The target is large ribosomal subunit protein eL31 (rpl31e) from Aeropyrum pernix.

Target sequence: MPSEGTWVYVVNLRRVYWGRRTRRAIRAVRMVREFVRRHTKADEVVIDNELNNYIWSRSREKPPARVKIIVSIREEEPEEGGERIRKAVVRLAGRKLRPGRYKG

Starting antibody Fv, numbered sequentially along each chain: VH: QVQLQQSGPRLVRPSQTLSLTCAISGDSVSSDDAAWSWIRQSPSRGLEWLGRTYYRSDWYNDYAVSVKSRITVNPDTSRNQFTLQLNSVTPEDTALYYCARHDYDSFGYYFDYWGQGTLVTVSS VL: QSALTQPASVSGSPGQSITISCTGTSSDVGGWDYVSWYQQHPDKAPKVLLYEVSNRPSGVSSRFSGSKSGNTASLTISGLQAEDQADYHCSSYTYDSTWVFGGGTKLTVL

In silico complex, binder last:
């Protein structure tokens, strides 16, 4: 994974339907976060409100089975020194965007 | 081409509600690949984003912290427009108010179309 | 008191290059790549020059370029022309899903 860049992914969320109905949207957001950590090795993942709202839009029990996301990766230096952190910021992708690398 | 046409009063008394309307042509306020914002400009603070409304399977809003307690941005799908309501105004709310669109599908996440601006004076 | 810091004014002579800075925080300029620059002539609405730090929309001159390092974004105008005299605003998306703007920079072409 390059140190910085922008990617579009499709995340399969169908596994959330295997658990309790009342926690499906919570688990769906968690799945997106973990997907991003695995694929980008990010130390921190920020989920945009629009993506979160989309996952919850029908109900906590009916998250979408798939979600397309845009992930932007950057490395930050902390103000007090210490290790650079790898941060991923994630928002909902438009319908027409194809998965893949777009910038970086 | 998308066009944004603003309307609303130019003078508002302190403590009243400022109300502005932005009519949209060339796109739909309920488009799931756009969002609709209000931005104001004053000499002392420059441009200041106030809030937005957008449709993503349901209607949502995001508001700037500085105005969150006083602001409402509402869509009107029947008239293809959206409105700003800012309650309890003071002279510090005097500004040139713009409505603007950003395209959800763009990687830029920038305001691609702007209204013509409405100068609102809050004065007794 | 804008959330992003820009110089109040800059000036340059025709043909020169100038750079305008825009400094924010790790939760806005440093947090997202959604930094945009707007040009505003008197009595006109702002018009986008750059988006996502350095990308030019169709119709924007290649004389306008952008970059970012840490929490500071920069707009560079090369080959300065009289019509570049305007106000320039930076903006950034934030971790709170809001936008913030700089205070604006008045560019004077000498």
């Amino acid at each position: 994974m390059p140190s910085e860049g922008t990617w579009v992914y499709v995340v399969n969320l169908r596994r959330v339907y295997w658990g309790r109905r009342t926690r499906r949207a919570i688990r769906a957001v968690r799945m997106v976060r973990e997907f991003v950590r695995r694929h980008t090795k990010a130390d921190e993942v920020v989920i945009d409100n629009e993506l979160n709202n989309y996952i919850w839009s029908r109900s906590r029990e009916k998250p979408p089975a798939r979600v397309k996301i845009i992930v932007s990766i950057r490395e930050e230096e902390p103000e007090e020194g210490g290790e650079r952190i790898r941060k991923a910021v994630v928002r909902l992708a438009g319908r027409k965007l194809r998965p893949g690398r777009y910038k970086g | 081409q998308v066009q944004l046409q603003q309307s609303g009063p130019r003078l508002v008394r302190p403590s009243q509600t400022l109300s502005l309307t932005c009519a949209i042509s060339g796109d739909s306020v309920s488009s799931d690949d756009a969002a609709w914002s209000w931005i104001r400009q004053s000499p002392s603070r420059g441009l200041e984003w106030l809030g937005r409304t957008y449709y993503r399977s349901d209607w949502y809003n995001d508001y700037a912290v500085s105005v969150k307690s006083r602001i409402t941005v509402n869509p009107d799908t029947s008239r293809n427009q959206f409105t700003l309501q800012l309650n309890s105004v003071t002279p510090e709310d005097t500004a040139l108010y713009y409505c603007a669109r950003h395209d959800y599908d763009s990687f830029g996440y920038y305001f691609d179309y702007w209204g013509q601006g409405t100068l609102v004076t809050v004065s007794s | 008191q804008s959330a992003l810091t820009q110089p109040a004014s800059v000036s340059g002579s025709p043909g020169q290059s100038i750079t305008i800075s825009c400094t924010g925080t790790s939760s806005d300029v440093g947090g997202w790549d959604y930094v945009s620059w707007y040009q505003q002539h008197p009595d006109k609405a702002p018009k986008v020059l750059l988006y996502e730090v350095s990308n030019r929309p169709s119709g924007v001159s290649s004389r306008f370029s952008g970059s970012k390092s840490g929490n500071t974004a920069s707009l560079t105008i090369s080959g300065l022309q009289a019509e570049d005299q305007a106000d320039y605003h930076c903006s950034s998306y934030t971790y709170d899903s809001t936008w913030v703007f700089g205070g604006g920079t008045k560019l004077t072409v000498l």

All structures and binding effects described here are predicted by computation, and none was measured.

## Mutant 1

Heavy D33S with light G31S/D33N is predicted to be neutral. Light N33 rests against target R74 but lacks the aspartate's salt bridge, while light S31 trades a backbone hydrogen bond with R74 for a hydrogen bond to target K87. Gains may offset losses, and the starting design remains the parent.

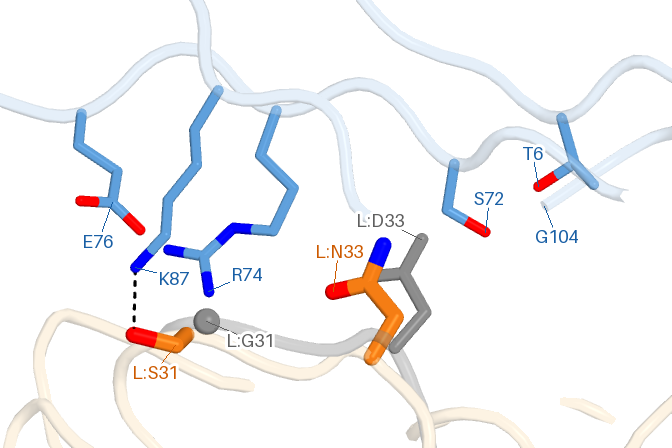
Light G31S/D33N with target R74, E76 and K87, showing old side chains in gray, new ones in orange and target residues in blue. In every panel, a dashed line is a polar contact in that particular model; only those that persist from model to model count as bonds in the text.

## Mutant 2

Heavy D33S with light G31A leaves predicted binding unchanged and is not kept. Light A31 preserves the hydrogen bond to target R74, which uses the backbone and so need not depend on glycine. Neither residue at heavy 33 makes lasting contact.

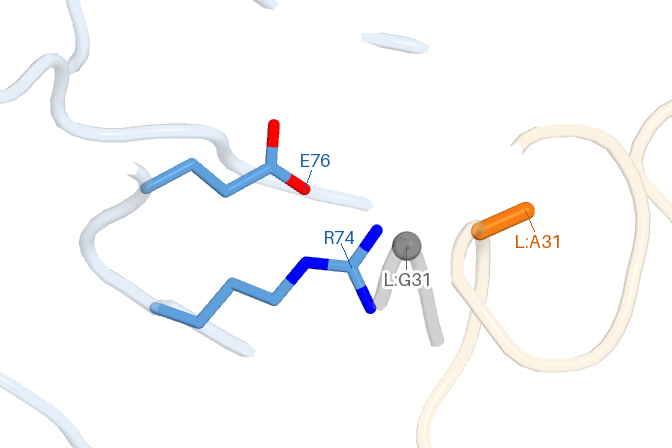
Light G31A beside target R74 and E76.

## Mutant 3

Heavy D33S/S106L with light S36T/E52Y is predicted to stabilize the complex and becomes the parent. Heavy L106 keeps a backbone hydrogen bond to target R91 and fits against target T6, I70, L97 and Y102, a largely nonpolar patch where neighboring heavy F107 loses some contact. Light Y52 gives up a salt bridge with target K103 and hydrogen-bonds to T6.

The other two swaps lie off the interface. No single change can be credited with the gain.

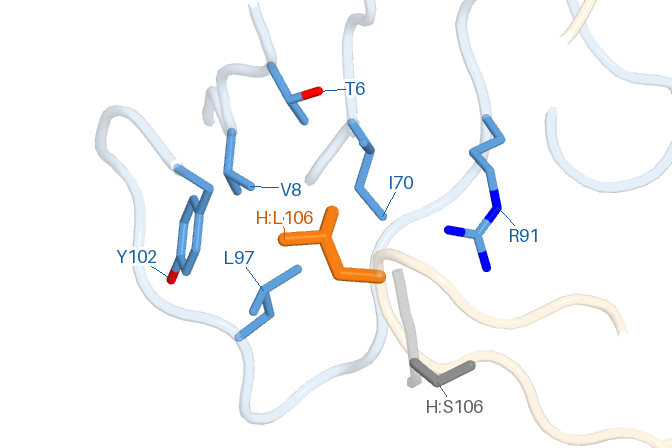
Heavy S106L among target T6, I70, R91, L97 and Y102.

## Mutant 4

Heavy S57E/Y109W is predicted to be tolerated, without displacing the parent. Where serine only grazed the target, heavy E57 hydrogen-bonds to target Y54 and forms a salt bridge with target R58. Heavy W109 still lies against target R91 but loses the tyrosine's hydrogen bond to target E50, so the effects may cancel.

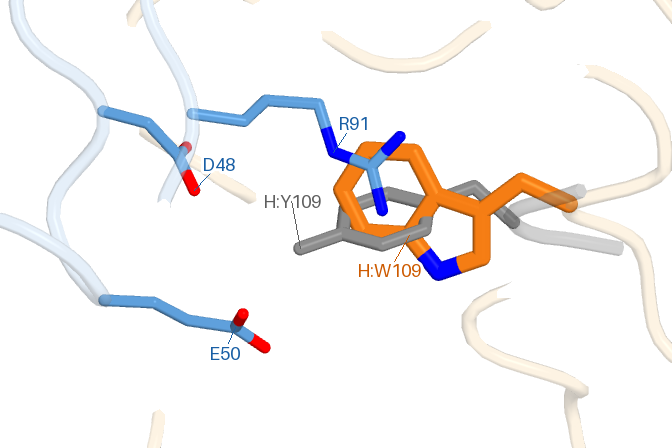
Heavy Y109W with target D48, E50 and R91.

## Mutant 5

With heavy S57D/Y109W, predicted binding is about the same, and the parent stays. Aspartate, one methylene shorter than glutamate, only brushes target Y54, S57 and R58. Heavy W109 again keeps the contact with target R91 and forfeits the bond to target E50.

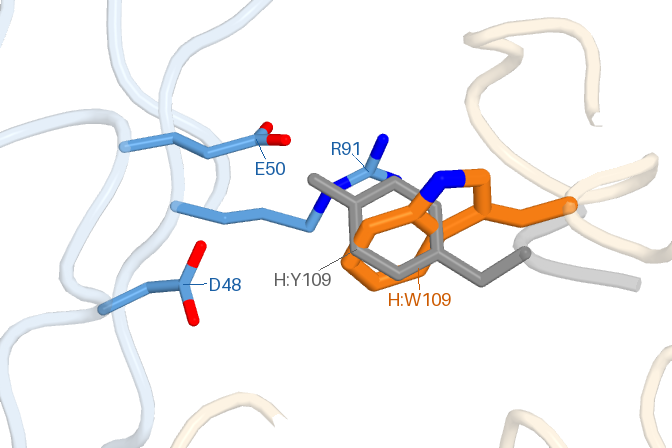
Target D48, E50 and R91 around heavy Y109W.

## Mutant 6

Light D33T is predicted to be neutral and is set aside. The salt bridge to target R74 disappears, while heavy Y104 gains contacts with target L92 and G94. As in mutant 1, this ion pair seems dispensable, perhaps because water competes well for both charges.

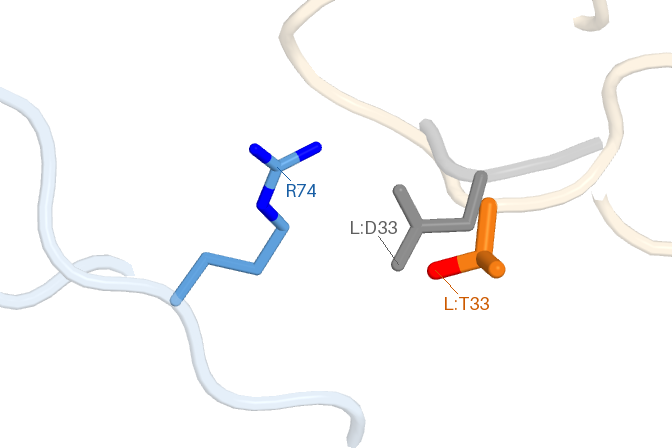
Light D33T near target R74.

## Mutant 7

Heavy S57E/L106S/Y109W is predicted to be advantageous and gives the next parent. Heavy E57 lies along target Y54 and R58, and heavy W109 against target R91. Restoring heavy S106 removes the leucine's nonpolar contacts, while heavy Y104 and D105 trade hydrogen bonds with R91 for bonds to the backbone of target G94 and K96.

Only heavy L106S separates this design from mutant 4, so serine is favored in this background, possibly because it lets the loop settle differently.

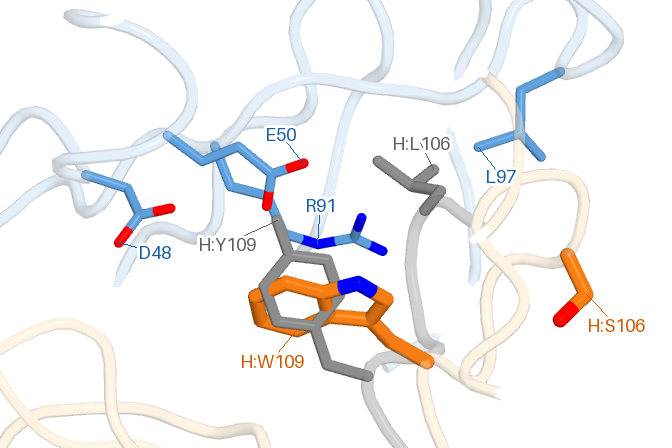
Heavy L106S/Y109W with target D48, E50, R91 and L97, the old binder overlaid on the new pose.

## Mutant 8

For light N55D, predicted binding is probably weaker, and the swap is dropped. A glancing contact with target K103 becomes a salt bridge, but heavy D105 loses its bond to target K96 and heavy F107 leaves target I70. The new ion pair may not repay these losses and the cost of desolvating a carboxylate.

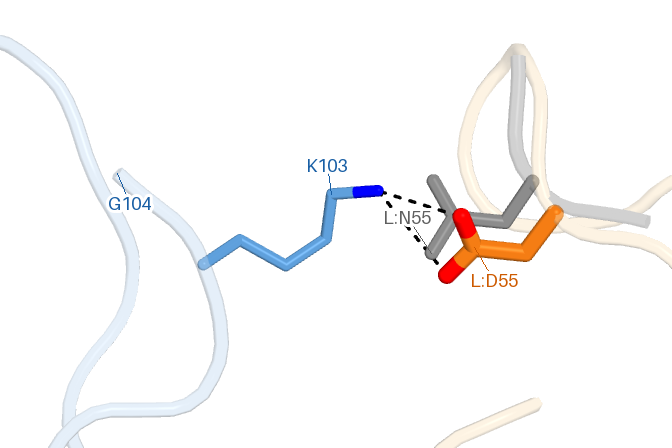
Light N55D beside target K103 and G104.

## Mutant 9

Heavy D58K/H102Q is predicted to be neutral, so the parent stands. Neither original residue engages the target steadily. Heavy K58 merely skims target S57 and heavy Q102 stays out of contact, consistent with the lack of effect.

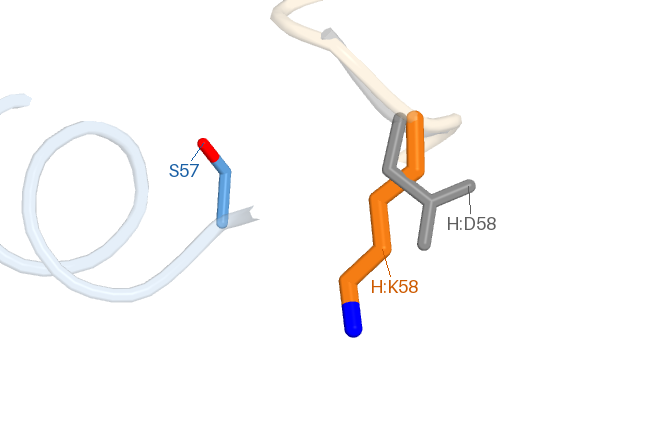
Heavy D58K near target S57.

## Mutant 10

Heavy E57S/W109Y with light W32Y is predicted to destabilize the complex and is discarded. Heavy Y109 regains its bond to target E50, but heavy S57 loses the close fit against target Y54 and R58. Light W32 spanned target D48, V89 and R91, whereas the smaller tyrosine covers only V89. Reduced packing at either site could explain the decline.

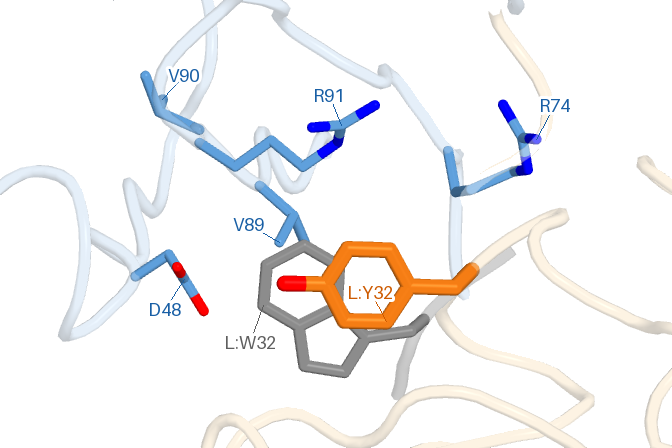
Light W32Y with target D48, R74, V89 and R91.

## Mutant 11

Heavy H102Q with light D96S is predicted to be slightly beneficial, and both swaps enter the parent. Heavy 102 remains away from the target, and light S96 just reaches target N49, where aspartate made no lasting contact. These contacts do not explain the small gain.

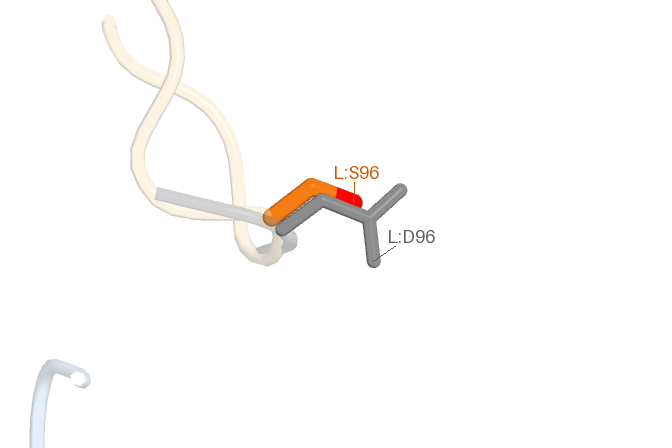
Light D96S, with no target residue close enough to draw.

## Mutant 12

Heavy D58K/Q102E with light R56K gives weaker predicted binding and is not retained. Heavy K58 gains a hydrogen bond to the backbone of target S57, but adjacent heavy E57 loses the salt bridge it makes with target R58 in the parent. That loss may matter, although the other two swaps, both out of contact, could act indirectly.

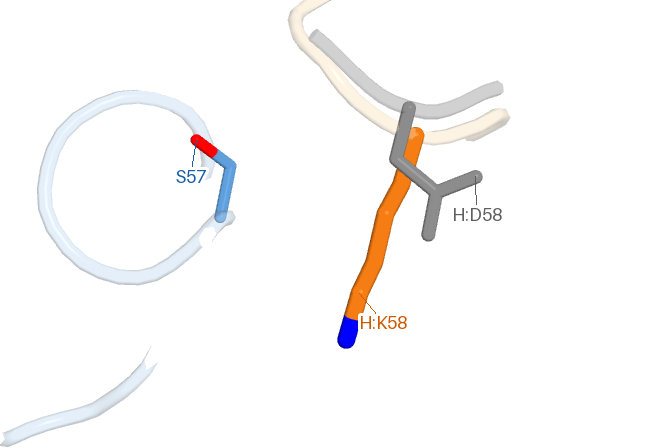
Heavy D58K alongside target S57.

## Mutant 13

Heavy E57S/D58K/W109Y is predicted to be deleterious, leaving the parent in place. Heavy S57 surrenders the packing and salt bridge with target R58, and heavy K58 adds only a faint contact with target S57. Heavy Y109 recovers its bond to target E50. Together with mutant 10, this suggests keeping heavy E57 and W109, though neither mutant isolates them.

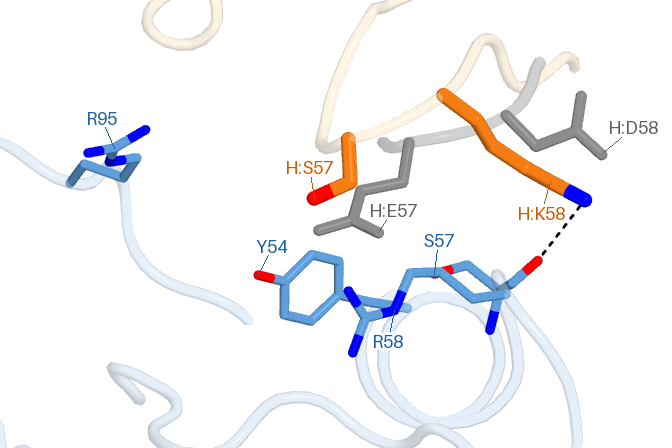
Heavy E57S/D58K with target Y54, S57, R58 and R95.

## Mutant 14

Light G30E/Y93R is predicted to be severely damaging and is rejected. Light E30 loses the glycine's backbone hydrogen bond to target R74. Light Y93 both lay against and hydrogen-bonded to target D48; arginine instead forms salt bridges with target D48 and E50 but presses its positive charge close to target R91. Repulsion there, or lost flexibility at light 30, may outweigh the new ion pairs.

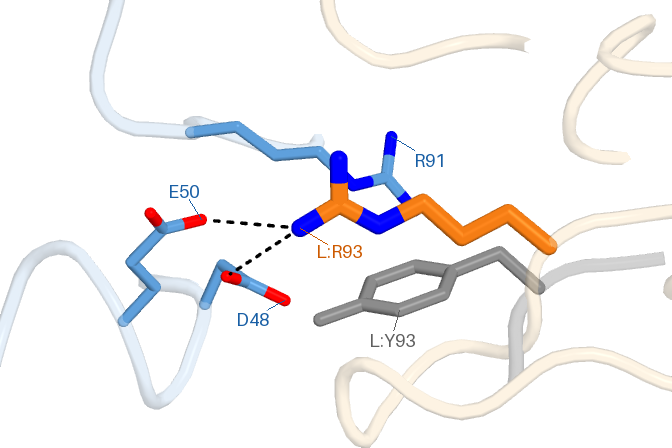
Light Y93R among target D48, E50 and R91.

## The resulting design

Mutant 11 is the best overall, carrying heavy D33S/S57E/H102Q/Y109W and light S36T/E52Y/D96S. Its predicted binding is far stronger than that of the starting design, and its interface is modelled with moderate confidence.

Final sequence: VH: QVQLQQSGPRLVRPSQTLSLTCAISGDSVSSDSAAWSWIRQSPSRGLEWLGRTYYREDWYNDYAVSVKSRITVNPDTSRNQFTLQLNSVTPEDTALYYCARQDYDSFGWYFDYWGQGTLVTVSS VL: QSALTQPASVSGSPGQSITISCTGTSSDVGGWDYVTWYQQHPDKAPKVLLYYVSNRPSGVSSRFSGSKSGNTASLTISGLQAEDQADYHCSSYTYSSTWVFGGGTKLTVL

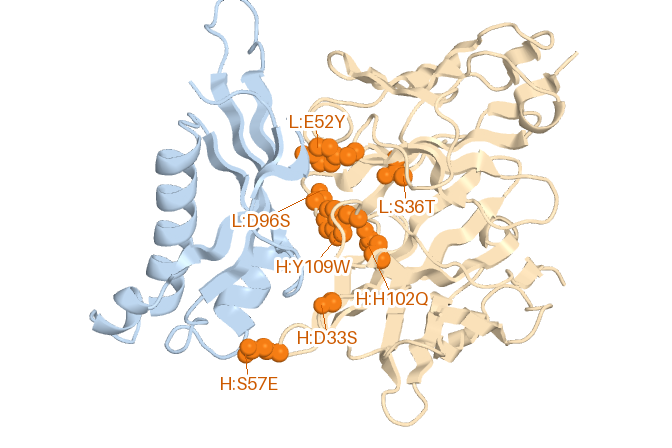
The final complex, with the target pale blue, the binder pale orange and side chains that differ from the start as orange spheres.

The predictions favor aromatic side chains around target D48 and R91, supplied by light W32, Y34 and Y93 and heavy W109. Heavy F107 covers target T6, I70 and Y102, while light Y52 hydrogen-bonds to target T6 and S72. Among charged residues, heavy E57 has the length to reach target R58, heavy R56 pairs with target E50, and heavy D32 with target R95. Heavy Y104 and D105 bond to the target backbone from G94 to K96, and in this setting heavy 106 does better as serine than as leucine.

Light 31 tolerates other small residues, and light 33 can lose its charge. The predictions disfavor combining glutamate at light 30 with arginine at light 93, combinations that shrink heavy E57 and W109, and probably aspartate at light 55. On this charged surface, an added salt bridge does not by itself ensure stronger predicted binding.